# Reading a nanobody interface with C2CD4C, edit by edit

The target is the C2 domain of human C2 calcium-dependent domain-containing protein 4C (C2CD4C). The site consists mostly of β-strands, including the domain's first, with neighboring loops and a little helix.

Target sequence: PRGSVRLLAEYEAGQARLRVHLLAAEGLYDRLCDARSINCCVGLCLVPGKLQKQRSTIVKNSRRPVFNEDFFFDGLGPASVRKLALRIKVVNKGSSLKRDTLLGEKELPLTSLLPFL

Starting nanobody (VHH): DVQLVESGGGLVQPGGSLRLSCAASGFTVGDAFMGWFRQAPGKEREFIGAISWSFGNTYYAVSEKGRFTISRDNSKNTLYLQMNSLRPEDTAVYYCAAETENPFVQVIRGLAYWGQGTLVTVSS

The predicted pose of the binder on its target:
Amino acid sequence: PRGSVRLLAEYEAGQARLRVHLLAAEGLYDRLCDARSINCCVGLCLVPGKLQKQRSTIVKNSRRPVFNEDFFFDGLGPASVRKLALRIKVVNKGSSLKRDTLLGEKELPLTSLLPFL
Amino acid sequence: DVQLVESGGGLVQPGGSLRLSCAASGFTVGDAFMGWFRQAPGKEREFIGAISWSFGNTYYAVSEKGRFTISRDNSKNTLYLQMNSLRPEDTAVYYCAAETENPFVQVIRGLAYWGQGTLVTVSS
Repeated sequence: PRGSVRLLAEYEAGQARLRVHLLAAEGLYDRLCDARSINCCVGLCLVPGKLQKQRSTIVKNSRRPVFNEDFFFDGLGPASVRKLALRIKVVNKGSSLKRDTLLGEKELPLTSLLPFL
Repeated sequence: DVQLVESGGGLVQPGGSLRLSCAASGFTVGDAFMGWFRQAPGKEREFIGAISWSFGNTYYAVSEKGRFTISRDNSKNTLYLQMNSLRPEDTAVYYCAAETENPFVQVIRGLAYWGQGTLVTVSS
């Protein structure tokens, strides 16, 4: 079964910005995998255009990484909120000799992130 | 049919404590991602905290600073919010919410099911 990344999104109209609070991930790693190989990182950007690309810290050695990190996307008026989506990309970071492994990716319209806006 | 029914709200003095209950039907609380929210008049609905289905991990909004505790009782299929050291600014309608699916991205404010809310008033 597929795992999940959990987040909260909030539009701050007074600052014309989107706040995304990344809580945690769960179920993205096999129960039997060696936890020492875990280097979980979440990338975020606005689409289209891959604008304001940001990423979390790398959470190591946990099959249920906890991030508790805020990300701010600036310069967003109400029209932008209706036009843009947030791309969430979760990877296991590789070493200098090994490529990153994609654990999951999703694009969500900002309107679906902010059901009360 | 999934239903969430909050209870335990009421009038309480500043500094007091209150425990809210959320009785769930149509799913098992231990199999769901569940959370508590509140909404004061004229304000956006505010995330308080959540408990995950896996191992019961809890997550709290940074602003709560340990005054509130989320727990669940699987035998009663009920989610709880213990609120301590209450202040007038905690006055709000409190909602529980649940997500029974496990989507790749879980947006906490966009949970699939919501209760009707229970009013908490903190006043002298």

Numbering runs sequentially along each chain, without an antibody scheme. Nothing here is measured in a lab: both structures and outcomes are computer predictions. Each round edits the incumbent, the best binder so far, and is compared with it.

## Round 1: What does F33→W do?

Binder F33, in CDR1, rests against target R6.

Prediction: The variant ranks lower, so the starting design stays. No reliable pose emerges to explain why, though the larger ring may fit poorly beside the arginine.

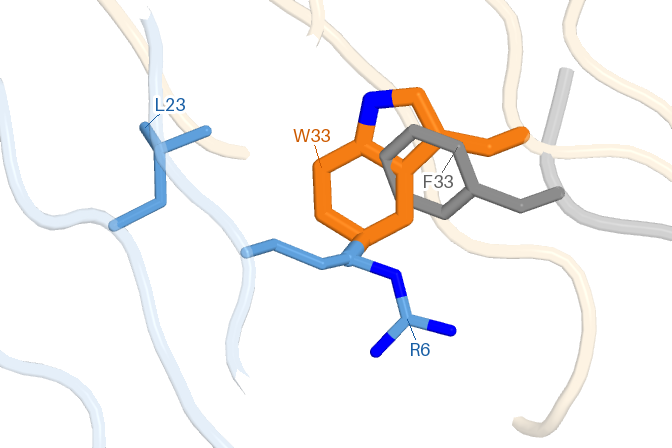
F33→W, with the old side chain in gray, the new one in orange and target R6 and L23 in blue. Here and below, any dashes link polar atoms that lie close in one sampled model; the discussion ignores those that don't recur across predictions.

## Round 2: How do F33→Y and Q106→I fare together?

Both old side chains touch target R6. Binder Q106, in CDR3, also forms backbone hydrogen bonds with target V5 and L7, as paired β-strands do.

Prediction: The pair ranks lower and is dropped. Its placement is uncertain, and neither edit can be blamed alone.

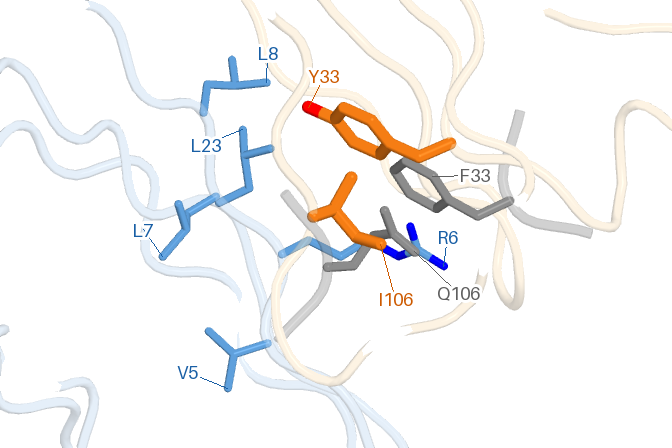
F33→Y and Q106→I beside target V5, R6, L7, L8 and L23.

## Round 3: What happens with V105→W?

Binder V105, in CDR3, nestles among target L7, I88, K106 and L108.

Prediction: This design ranks far lower and is set aside. It has no dependable pose, but a plausible reading is that this mostly nonpolar pocket is too small for tryptophan.

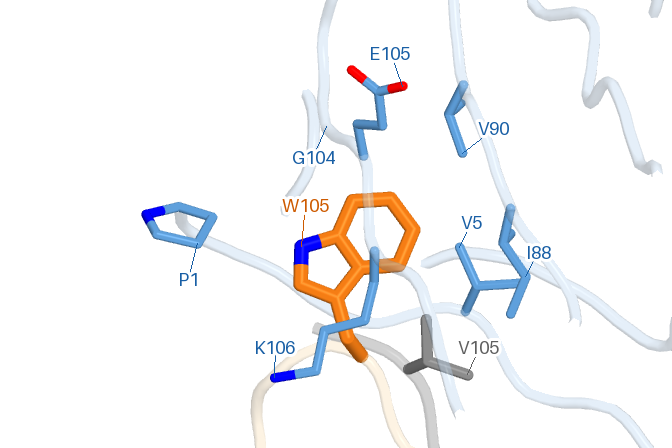
V105→W among target residues including V5, I88, V90 and K106.

## Round 4: Where does F33→K land?

The edit trades the binder's ring against target R6 for a flexible, positively charged chain.

Prediction: It ranks lower, leaving the incumbent in place. Lysine may repel the arginine, although the pose is too uncertain to confirm that.

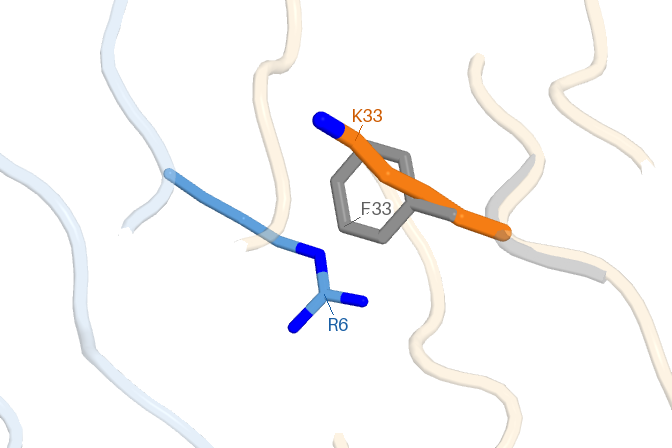
F33→K near target R6, with the variant overlaid on the earlier pose.

## Round 5: What comes of N102→Y with V105→W?

In CDR3, binder N102 hydrogen-bonds to target S4 and the backbone of target R2. Binder V105 occupies the pocket by target L7 and I88.

Prediction: The combination ranks far lower, cannot be placed reliably and is discarded. V105→W causes a large drop by itself, so this says little about the tyrosine.

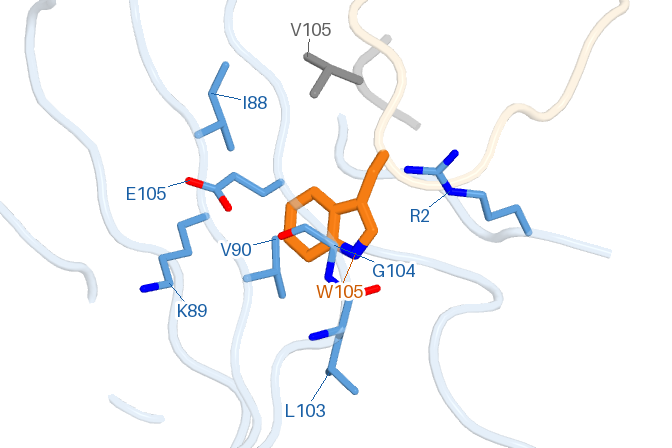
V105→W overlaid on the earlier pose, near target I88, K89, V90 and L103.

## Round 6: What do F55→G and G110→L do?

Binder F55, in CDR2, leans on target R64. Binder G110, in CDR3, only grazes target P115.

Prediction: The variant ranks far higher and becomes the incumbent. Binder L110 now lies against target L113 and P115, while binder G55 keeps little contact with target R64. Elsewhere, binder Y59 reaches target V66, and binder I108 leaves target L23. Covering a nonpolar patch with leucine is a likely benefit, but neither edit is tested alone.

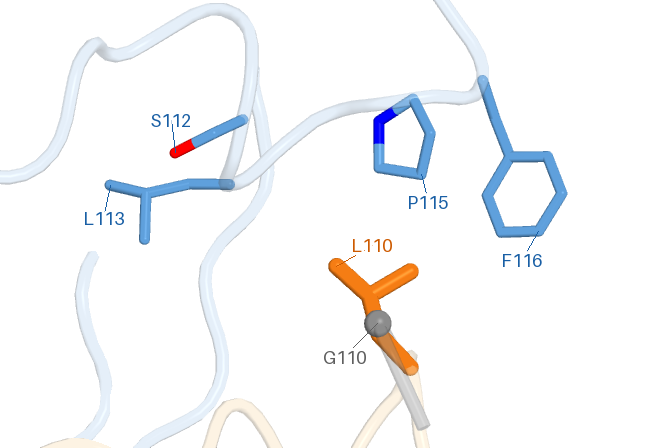
G110→L beside target S112, L113, P115 and F116.

## Round 7: How does P103→K fare?

Binder P103, in CDR3, hydrogen-bonds through its backbone to target S4.

Prediction: The two designs rank about level, and proline stays. Lysine keeps the bond, and binder N102 gains contact with target R2. This position seems to contribute mainly through its backbone.

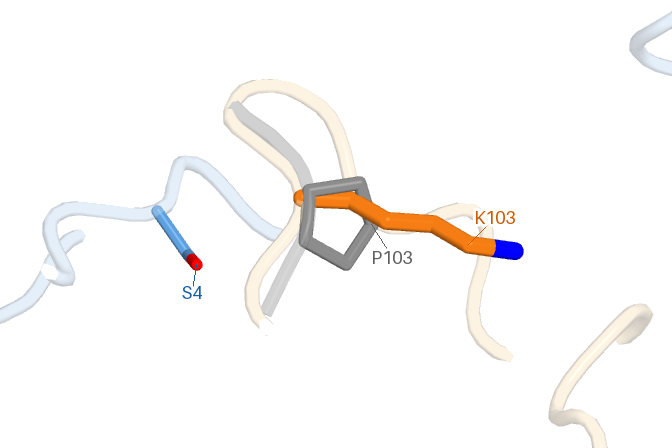
P103→K next to target S4.

## Round 8: What is the effect of I108→W?

Binder I108, in CDR3, pairs its backbone with target L7 and touches target L8.

Prediction: Tryptophan ranks far lower and is not kept. It preserves both interactions and adds target R6 and L23, so the contacts do not explain the drop. The rigid ring may be awkward to accommodate on this face of the sheet.

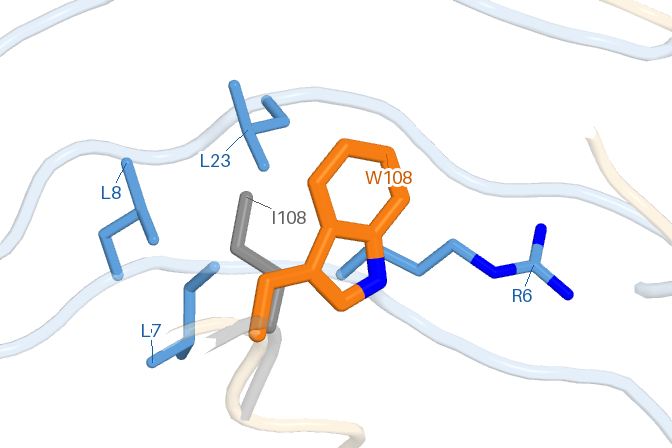
I108→W with target R6, L7, L8 and L23.

## Round 9: What happens with F104→G?

Binder F104, in CDR3, sits among target V5, L28, V90, G104, E105 and K106. Its backbone also pairs with target V5.

Prediction: Glycine ranks far lower, and the incumbent stands. No trustworthy pose results. Removing the ring probably empties a pocket and loosens the loop.

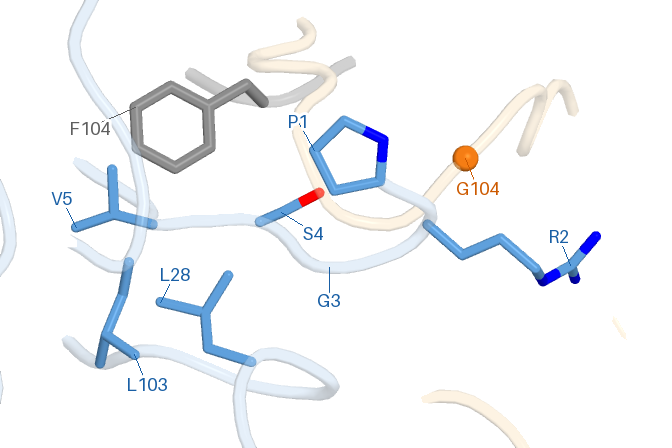
F104→G overlaid on the earlier pose, near target S4, V5, L28 and L103.

## Round 10: Where do F33→V and R109→I land?

Binder F33 contacts target R6. Binder R109, in CDR3, lies against target L8 and E10, forming a salt bridge with the glutamate.

Prediction: Together they rank lower and are dropped. Binder V33 hardly reaches target R6, and binder I109 only brushes target L8 and A9, though binder I108 regains target L23. The lost salt bridge, the thinner packing or both could be responsible.

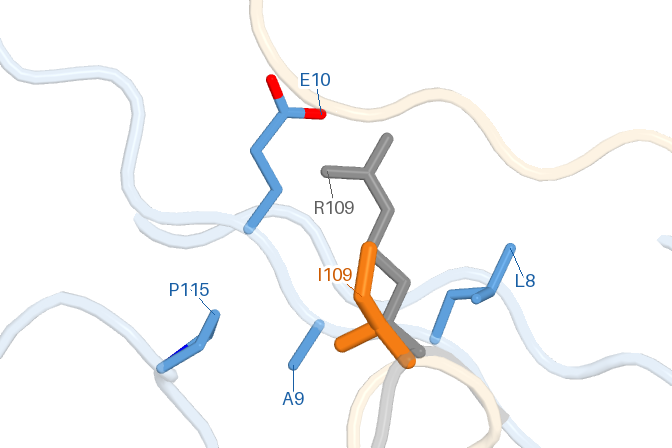
R109→I beside target L8, A9, E10 and P115.

## Round 11: What comes of P103→F with F104→G?

These edits move the binder's ring back one position. Binder P103 bonds to target S4, while binder F104 fills the pocket by target L28 and V90.

Prediction: The result ranks far lower, with no settled pose, and is discarded. F104→G alone also falls steeply, and a neighboring ring apparently cannot make up for it.

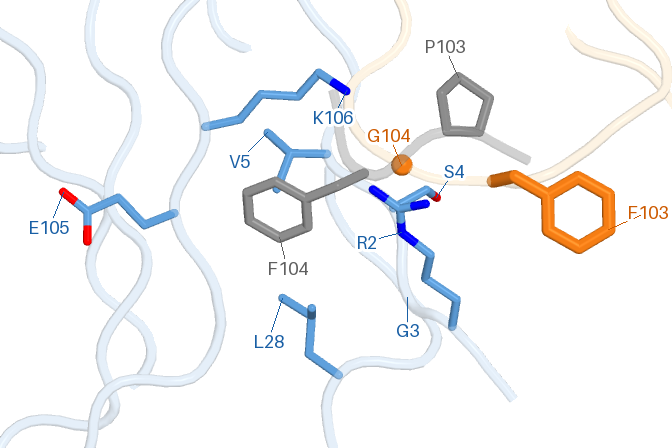
P103→F and F104→G near target S4, V5, L28 and K106.

## Round 12: What does F104→D do?

A short, negatively charged side chain replaces the binder's ring between target L28, V90 and K106.

Prediction: Aspartate ranks lower, so phenylalanine stays. Binder D104 loses the ring's packing but keeps the backbone bond and forms salt bridges with target R2 and K106. Binder Y59 also bonds to target E26, and binder I108 touches target L23. The charge pairs may partly offset the vacated pocket, making the drop smaller than with glycine.

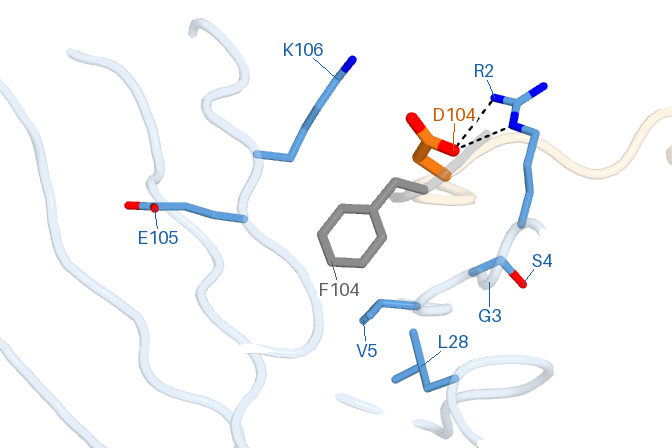
F104→D among target R2, V5, L28 and K106.

## Round 13: How does F104→Q fare?

Here the binder's ring, which touches target V5, L28 and V90, gives way to a neutral, polar amide.

Prediction: The design ranks far lower and is set aside. Its pose is unresolved, but glutamine presumably offers neither phenylalanine's nonpolar surface nor aspartate's compensating charge.

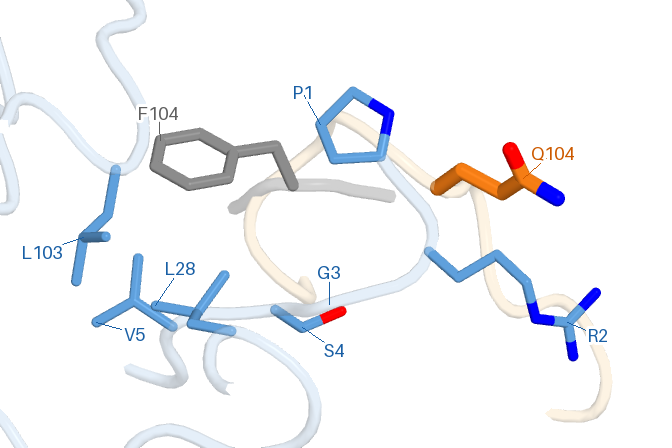
F104→Q overlaid on the earlier pose, near target R2, V5, L28 and L103.

## Round 14: What happens with I108→L?

Binder I108 touches target L8 and pairs with the backbone of target L7. Leucine is the same size but branches one carbon farther out.

Prediction: Leucine ranks higher and joins the incumbent. It retains the backbone bond and fits against target R6, L7 and L8. Since tryptophan also adds contacts here yet fares poorly, the gain likely reflects shape more than reach.

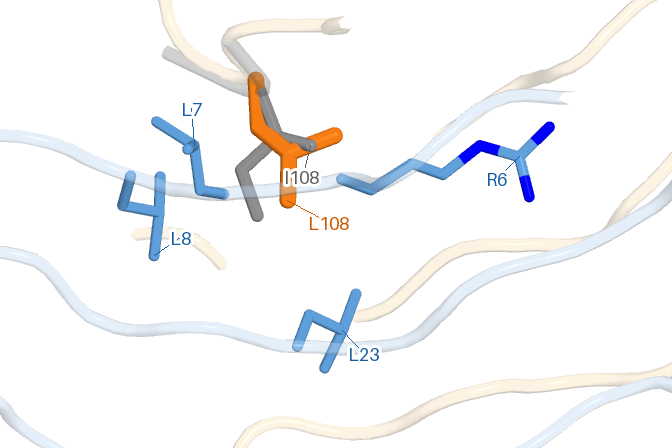
I108→L with target R6, L7, L8 and L23.

## Round 15: What is the effect of L108→G?

This edit removes the binder side chain lying across target R6, L7 and L8.

Prediction: The variant ranks far lower, and leucine remains. It cannot be positioned with confidence. Glycine could still make the backbone bond in principle, which suggests the pairing needs a side chain to steady it.

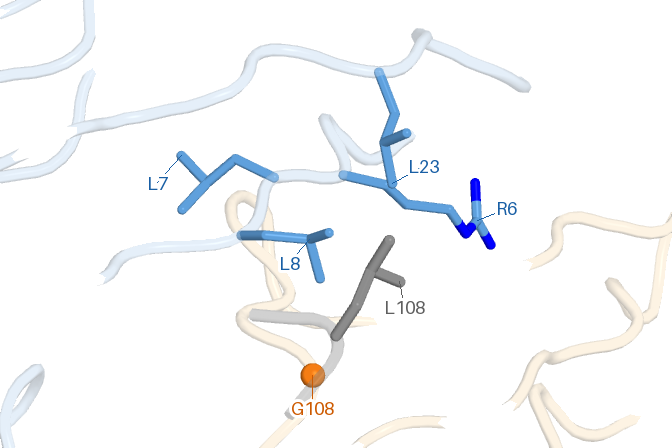
L108→G beside target R6, L7, L8 and L23.

## Round 16: Where does Q106→S land?

In the incumbent, binder Q106 pairs with the backbones of target V5 and L7, and both touches and hydrogen-bonds to target R6.

Prediction: Serine ranks higher and is carried forward. It keeps all those interactions, so the local contacts offer no explanation. Farther off, binder W53 gains contact with target P1 and hydrogen bonds to target E26. Binder F47 leaves target L8, and binder S52 and N102 lose bonds to target E26 and R2, respectively. The smaller residue may let the nanobody settle differently.

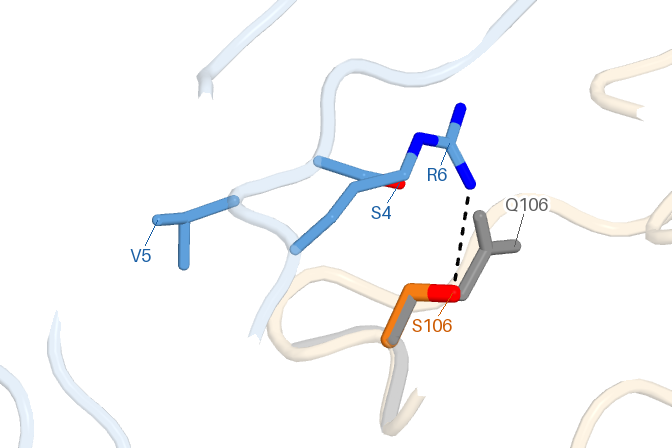
Q106→S alongside target S4, V5 and R6.

## Round 17: How do S54→D and V107→Y fare together?

Binder S54, in CDR2, hydrogen-bonds to target E26 and R64. Binder V107, in CDR3, touches target L7.

Prediction: The pair ranks far lower, and neither edit is kept. Binder D54 forms a salt bridge with target R64 but loses target E26. Binder Y107 spreads over target L7, L8, A9 and L113, bonding to the last two backbones. Among other shifts, binder R109 loses its bond to target A9, and binder W53 loses its backbone bond to target E26. Repulsion between the acids or crowding by tyrosine could be the cause, but the edits are not separated.

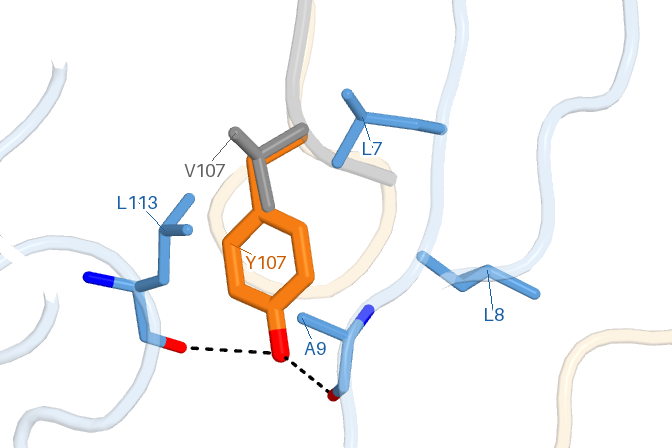
V107→Y with target L7, L8, A9 and L113.

## Round 18: What does F104→Y do?

The edit adds a hydroxyl to the binder's ring, now surrounded by target L28, V90, G104, E105 and K106.

Prediction: Tyrosine ranks far lower, and the incumbent holds. Binder Y104 keeps its backbone pairing and bonds to the backbone of target G104, but loses target L28 and V90. Binder W53 also loses contacts. Satisfying the hydroxyl may pull the ring away from the pocket's nonpolar lining.

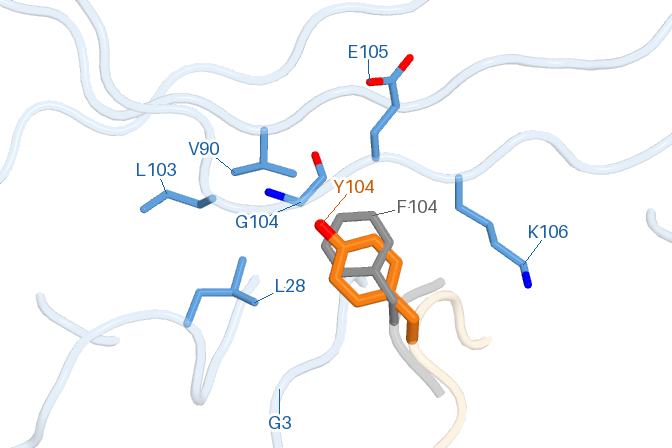
F104→Y among target L28, V90, G104, E105 and K106.

## What does this target want from a binder?

The best design comes from round 16 and carries F55→G, Q106→S, I108→L and G110→L. It ranks far higher than the start, with a confidently predicted interface.

Final sequence: DVQLVESGGGLVQPGGSLRLSCAASGFTVGDAFMGWFRQAPGKEREFIGAISWSGGNTYYAVSEKGRFTISRDNSKNTLYLQMNSLRPEDTAVYYCAAETENPFVSVLRLLAYWGQGTLVTVSS

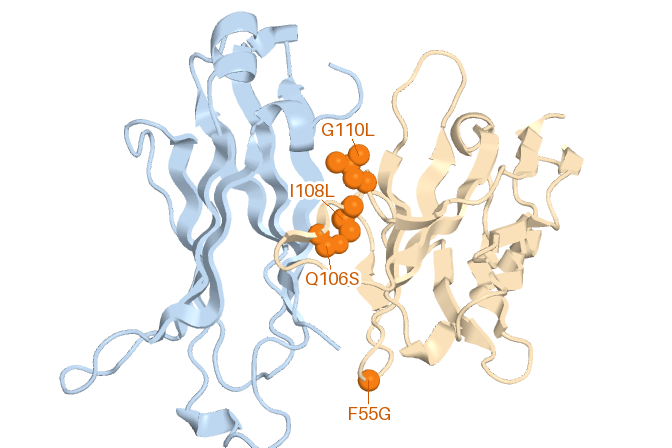
The final complex, with the target in pale blue, the binder in pale orange and side chains that differ from the start as orange spheres.

The predictions favor a CDR3 that pairs with the target's first strand, using the backbones of binder positions 104, 106 and 108 to hold target V5 and L7. Nonpolar side chains of matching shape appear to secure it: phenylalanine at binder 104, compact valine at 105 and leucine at 108. Small, polar serine is favored at 106, while 103 accepts proline or lysine.

Around that core, the favored binder keeps F33 against target R6. With less certainty, because the evidence comes from paired edits, it also has L110 on target L113 and P115, R109 opposite target E10, S54 at target E26, valine at 107 and glycine at 55.

The predictions argue against tryptophan at binder 33, 105 or 108, lysine at 33, glycine at 104 or 108, and polar groups at 104, even a single hydroxyl. Extra contacts alone are a poor guide to modelled binding here, where the fit of each side chain seems to matter more.